# Design review of a nanobody against ribosomal protein uL29

Target, large ribosomal subunit protein uL29 from a Berkelbacteria bacterium: MSQSNKFLTSIRKYDPKKLTEEIGKRNEAIRTLRFDLGFGTVSSLKDLRVARRELAQLKTVLKEKSLAETK

Starting nanobody (VHH): QVQLQESGGGLVQAGGSLRLSCAASGNTSGITRTGWYRQAPGKERELVASISGPSDTNYADSVKGRFTISRDNAKNTVYLQMNSLKPEDTAVYYCAAIQKNRLLGSGGLIDAKLYWGQGTQVTVSS

Structure prediction before any mutation:
Amino acid sequence: MSQSNKFLTSIRKYDPKKLTEEIGKRNEAIRTLRFDLGFGTVSSLKDLRVARRELAQLKTVLKEKSLAETK
Amino acid sequence: QVQLQESGGGLVQAGGSLRLSCAASGNTSGITRTGWYRQAPGKERELVASISGPSDTNYADSVKGRFTISRDNAKNTVYLQMNSLKPEDTAVYYCAAIQKNRLLGSGGLIDAKLYWGQGTQVTVSS
Repeated sequence: MSQSNKFLTSIRKYDPKKLTEEIGKRNEAIRTLRFDLGFGTVSSLKDLRVARRELAQLKTVLKEKSLAETK
Repeated sequence: QVQLQESGGGLVQAGGSLRLSCAASGNTSGITRTGWYRQAPGKERELVASISGPSDTNYADSVKGRFTISRDNAKNTVYLQMNSLKPEDTAVYYCAAIQKNRLLGSGGLIDAKLYWGQGTQVTVSS
């Protein structure tokens, strides 16, 4: 919980361009980690859970800033 | 920024052997698993073998007992020794590598990237 709150607080400071870049990194990592699971690398399960949580948080913050960016 | 270069493909008669090499270059720190995939015309790409450590290997059922994957860490090279080759082993063989590095400023996220080589043709004639 406290690590998730620290991440959320940090990314709220990001501009939309940075948020979009960070979303891209999570999507690539998720795809790669799912591929690595196909090799049998079970340690990727923890990494996947973290990546999915951070992706959701990044998308939420980007949506919030998109509403503020209506010009 | 990892480049993978395959070599060792070619034409061989059924029953013969080939040794494929996959040399990694660039920023190779954090490569945790390297594997070989193959794709025959009109078929999906399929896993052949992968390695992360000396006793952490996987093989497709169709190649068990005939193919051996190994790694030379000093050369950043992974080998696929292919023995008792059959016409159905004919395919383009691709090397793939997984690189994991810590992503700074995140909640402990691993930056995971997948790299592919350009492929090397293996043709097994009857």

The site was mostly helical. Target F35 and F39 formed an aromatic patch, met by binder Y37, L47, S50, I98, L114 and W116. Beside it, target D36 formed salt bridges with binder R33 in CDR1 and K100 in CDR3. Residues are numbered sequentially along each chain, without an antibody numbering scheme. All structures and outcomes here were computed, and none was confirmed by experiment.

Step 1. Predicted binding deteriorated after the binder replacements R33L and G107M. Binder R33 had paired with target D36, rested against F39 and hydrogen-bonded to T41, while G107 in CDR3 only grazed the target. Leucine cannot make those polar contacts, a possible cause, but the variant had no reliable pose to inspect.

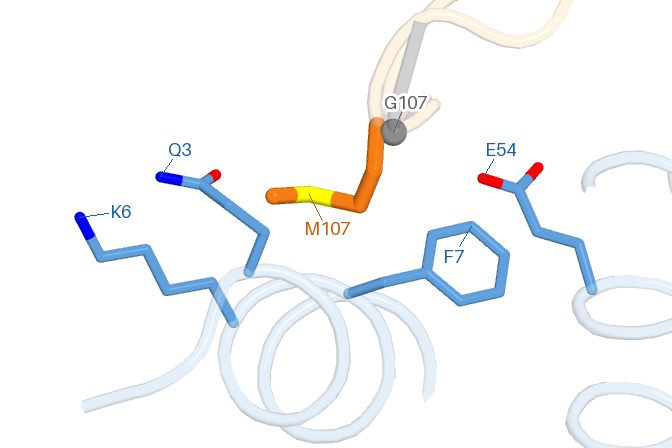
G107M near target Q3, K6, F7 and E54, with the old side chain gray, the new one orange and target residues blue. In every panel, a dashed line is a polar contact in that particular model; only those that persist from model to model count as bonds in the text.

Step 2. Following I98A and A112F in CDR3, modelled affinity fell sharply against the starting design, and the binder could not be placed with confidence. Binder I98 had covered target T32, F35 and D36, and binder A112 had nestled against target A29, T32 and L33. The pair may have hollowed out one contact and crowded the other.

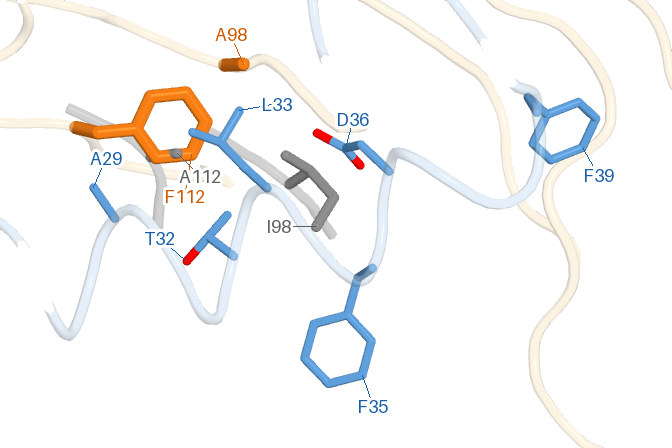
I98A and A112F beside target A29, T32, L33, F35, D36 and F39.

Step 3. With the starting design still the baseline, R33Y and G107A lowered predicted affinity. No dependable pose emerged. Tyrosine can hydrogen-bond, but it is neutral and stiffer than arginine, so it may have fitted poorly by target D36 and T41. Alanine could also have restricted the CDR3 backbone.

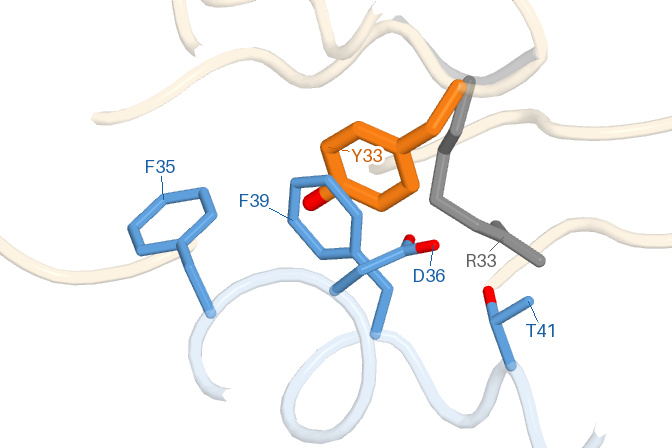
R33Y laid onto the earlier pose, beside target F35, D36, F39 and T41.

Step 4. Introducing R33I and I110P greatly reduced computed binding and left the pose uncertain. Isoleucine lacks the polar group that had reached target D36 and T41. Binder I110 had lain against target D47, and a proline there may have bent CDR3 away from its contacts.

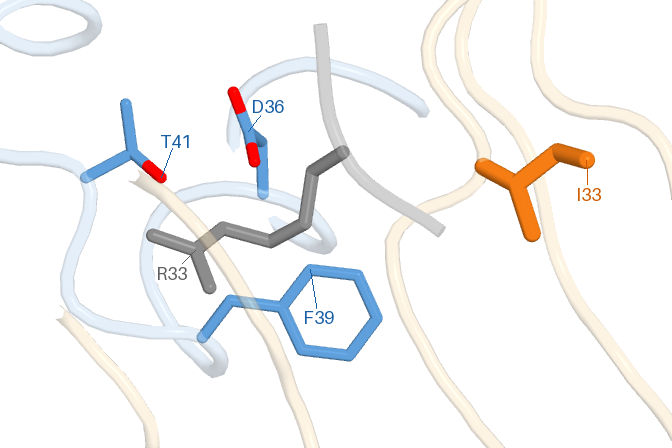
R33I superimposed on the earlier pose, with target D36, F39 and T41.

Step 5. When the binder took on I98Y and K100R, its predicted engagement was severely impaired. Binder K100 had touched target L33, paired with D36 and hydrogen-bonded to S44. Arginine kept the charge, so added bulk around target D36 from either replacement was a plausible cause, though no trustworthy pose showed it.

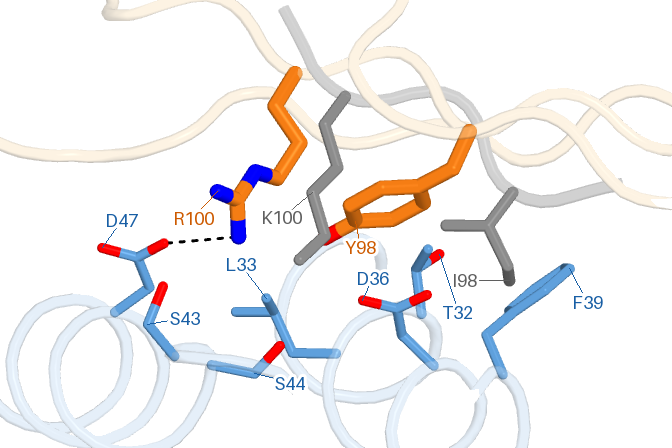
I98Y and K100R among target T32, L33, D36, F39, S44 and D47.

Step 6. Modelled binding after S52L and I110V improved, and this variant became the current lead. Binder position 52 in CDR2 had no stable target contact before or after, and V110 kept the contact with target D47. Elsewhere, binder S50 gained a hydrogen bond to the backbone of target F39, and binder A96 came against that residue. Binder R33 gained packing on target G40 but lost its salt bridge with D36. The benefit may have been indirect and could not be assigned to either replacement.

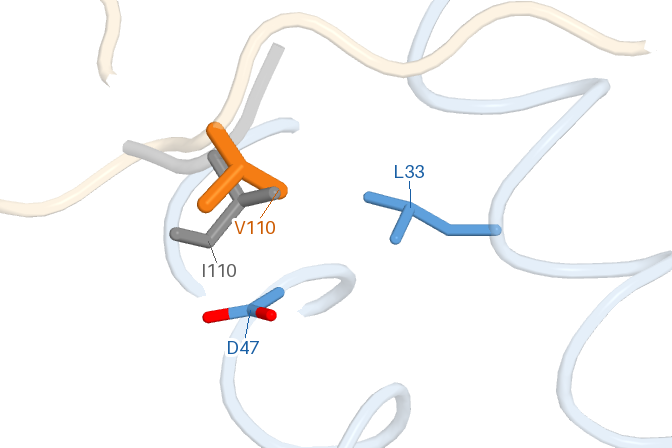
I110V beside target L33 and D47.

Step 7. Following R33F and K100Y, expected affinity dropped far below that of the current lead, with no reliable placement. Phenylalanine could not supply binder R33's hydrogen bond to target T41, nor tyrosine binder K100's salt bridge with target D36. Aromatic rings probably suited this polar part of the site poorly.

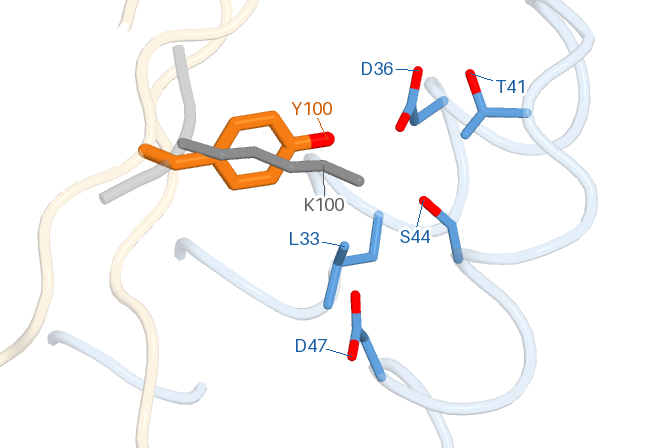
K100Y laid onto the earlier pose, with target L33, D36, T41, S44 and D47.

Step 8. Relative to the current lead, K100G and G107W lowered predicted affinity steeply. Glycine removed the side chain that had held target D36 and S44. Binder G107 had by now formed a backbone hydrogen bond to target E54, which tryptophan may have disrupted, but the new pose was too uncertain to tell.

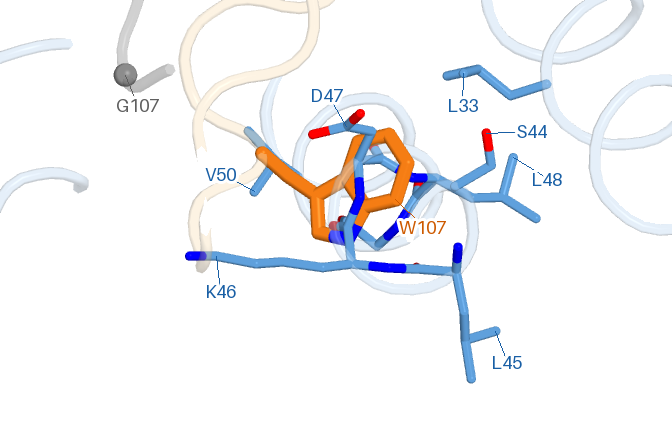
G107W superimposed on the earlier pose, near target L33 and S44 through V50.

Step 9. Introducing I98V and L109G raised computed binding, and both were carried forward in the current lead. Binder V98 met target T32, F35, D36 and F39, just as isoleucine had. Binder L109 had leaned on target R26 and A51, whereas glycine only brushed V50. Binder V110 gained contact with target L33, and binder A96 left target F39. A more flexible CDR3 may have settled better, although the contacts did not clearly explain the gain.

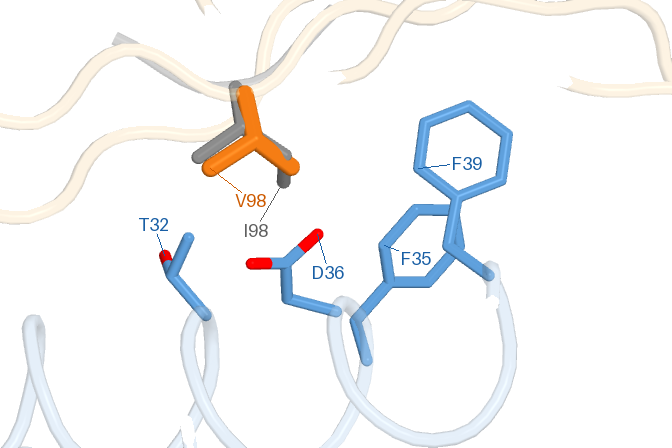
I98V against target T32, F35, D36 and F39.

Step 10. With G35A and G109A in the binder, predicted engagement was roughly preserved, and neither was kept. In CDR1, A35 turned a glancing contact with target F39 into packing, while binder A109 made a backbone hydrogen bond to target E54. Binder R33 regained its salt bridge with target D36 but let go of G40, and binder Y37 lost target F39. Gains and losses may have cancelled.

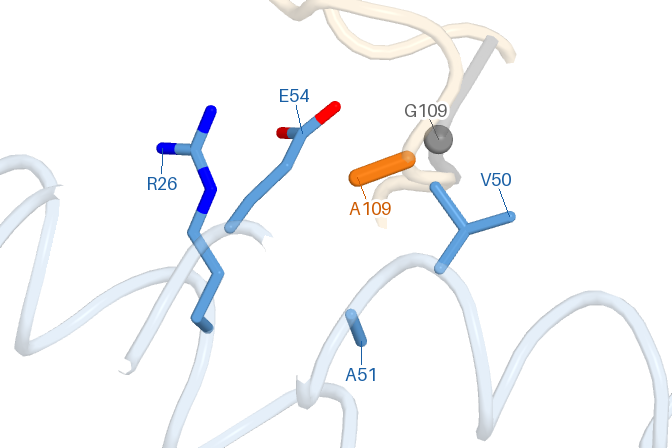
G109A near target R26, V50, A51 and E54.

Step 11. Modelled binding after V98S and K113F deteriorated greatly, and no convincing pose remained. Serine put a small polar group where binder V98 had packed against target F35 and F39, probably weakening that hydrophobic cluster. Binder K113 had only skimmed target T32, so the part played by phenylalanine was unclear.

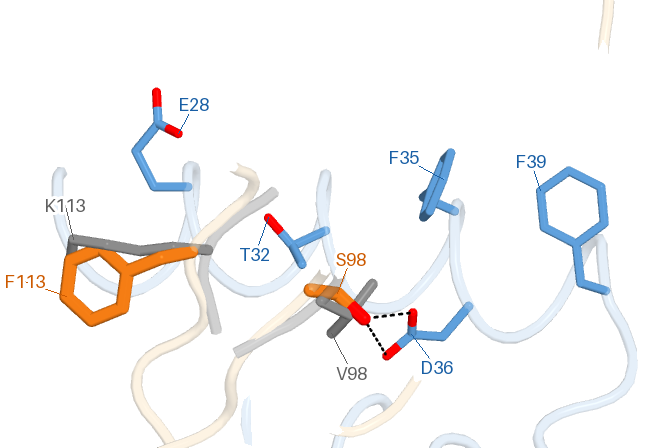
V98S and K113F with target E28, T32, F35, D36 and F39.

Step 12. Following R33I and T34I in CDR1, predicted affinity decreased sharply from the current lead. Binder I33 still lay against target F39, but arginine's hydrogen bonds to target T41 and the G40 backbone were gone. Binder position 34 lost its faint contact, and V98 came off target F35. This suggested that packing alone could not replace arginine's polar contacts.

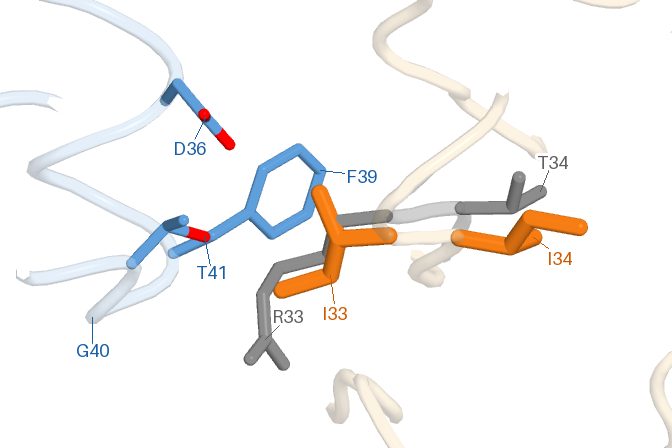
R33I and T34I beside target D36, F39, G40 and T41.

Step 13. Taking the current lead as the baseline, V98Y and L103G cut expected affinity heavily and left the pose unresolved. As in step 5, tyrosine may have been too large for the space among target T32, F35, D36 and F39. Glycine also removed the CDR3 side chain that had rested on target R26.

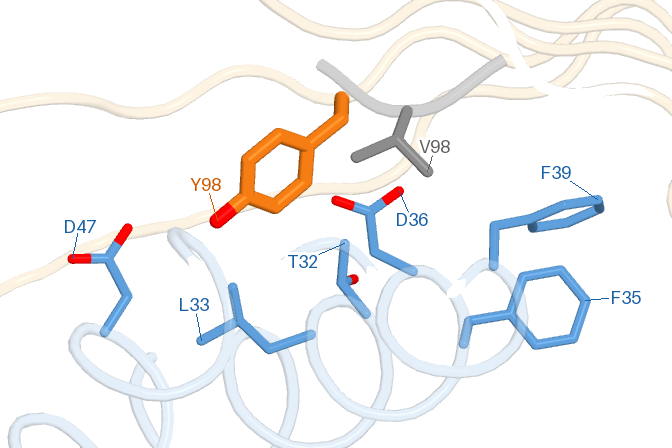
V98Y among target T32, L33, F35, D36, F39 and D47.

Step 14. Introducing G35E and S50G strongly lowered computed binding. Binder E35 reached target F39, placing a charge against a hydrophobic ring. In CDR2, G50 lost serine's packing and hydrogen bond to that same residue, and binder V98 lost contact with it too. New polar contacts elsewhere, including binder K100 with target S43, apparently did not compensate.

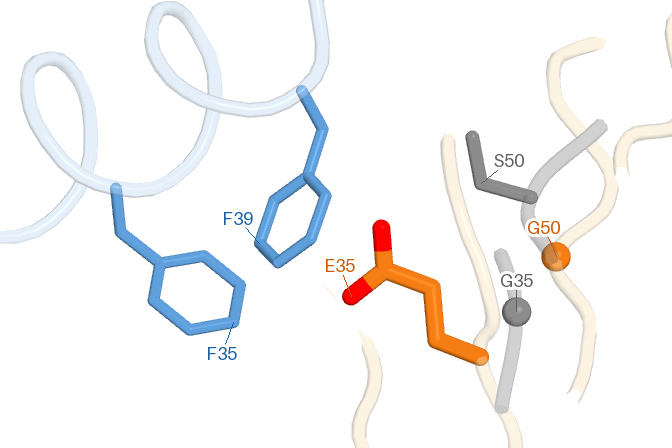
Binder G35E and S50G beside target F35 and F39.

Step 15. Once the binder carried R33I and G35F, its predicted engagement was much weaker. The new ring packed against target F35 and F39, but binder S50 lost its hold on target F39 and binder V98 left target F35. Binder I33 merely grazed target D36 and T41. The ring may have wedged the surfaces apart, adding to the loss of arginine's hydrogen bonds.

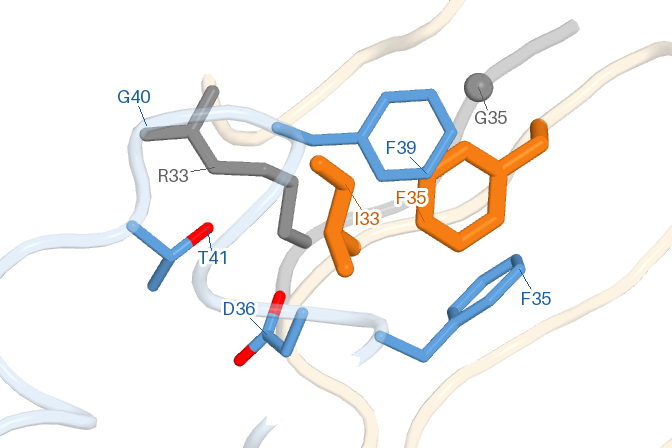
Binder R33I and G35F with target F35, D36, F39, G40 and T41.

Step 16. Modelled binding after G35F and K113Y deteriorated severely. Binder F35 again met the aromatic patch, and Y113 reached target E28, but the pose shifted. Binder Y37 lost target F39, and binder R33 traded its contacts with target G40 for the D36 salt bridge. With arginine retained this time, crowding at binder position 35 looked more plausible, though it was never tested alone.

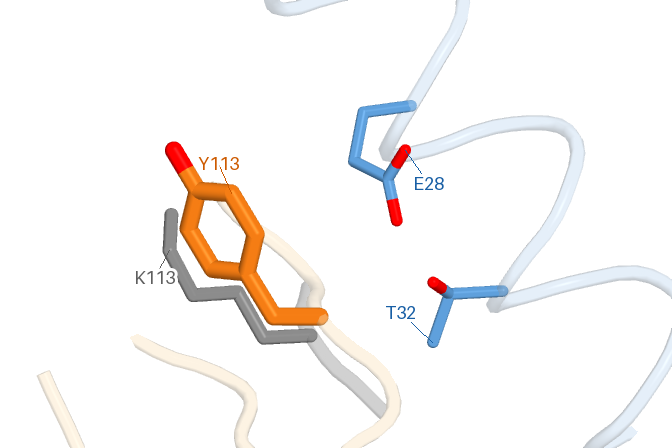
K113Y near target E28 and T32.

Step 17. Following R33L and G109D, predicted affinity fell far below the current lead, and the binder had no dependable pose. Leucine could not reproduce arginine's hydrogen bonds to target G40 and T41. Binder G109 had lightly touched target V50, and an aspartate there may have been repelled by nearby target D47 or E54.

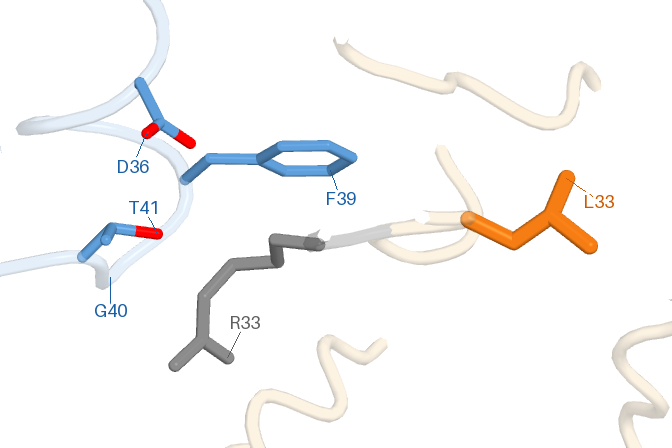
R33L laid onto the earlier pose, with target D36, F39, G40 and T41.

The best design came from step 9 and carried S52L, I98V, L109G and I110V. Its predicted binding was far better than that of the starting nanobody, and its interface was modelled with confidence.

Final sequence: QVQLQESGGGLVQAGGSLRLSCAASGNTSGITRTGWYRQAPGKERELVASILGPSDTNYADSVKGRFTISRDNAKNTVYLQMNSLKPEDTAVYYCAAVQKNRLLGSGGGVDAKLYWGQGTQVTVSS

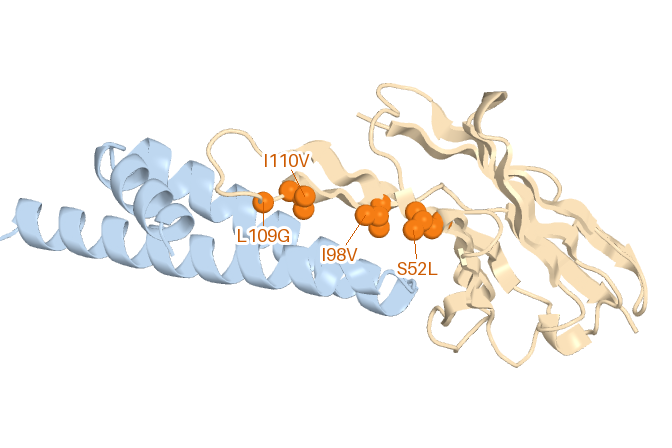
The final complex, with the target pale blue, the binder pale orange and side chains that differ from the start as orange spheres.

The predictions favored a binder that covered target F35 and F39 without crowding them. Framework Y37, L47 and W116 and CDR3 L114 supplied hydrophobic surface, while S50 hydrogen-bonded to the backbone of target F39. Binder position 98 suited a medium, branched hydrophobic side chain, valine or isoleucine, and position 35 suited glycine or alanine. On the polar side, the models favored binder R33 reaching target G40 and T41, and binder K100 reaching target D36, S44 and D47. Further along CDR3, compact V110 and A112 lay against target L33, binder L103 met target R26, and binder S106 and G107 hydrogen-bonded to target E54, with a small residue at binder position 109.

The predictions disfavored hydrophobic or aromatic replacements for binder R33, the replacements tried for K100, tiny or aromatic residues at 98, and bulky or acidic ones at 35. Because every step changed a pair of residues, these recurring patterns were firmer evidence than any single outcome.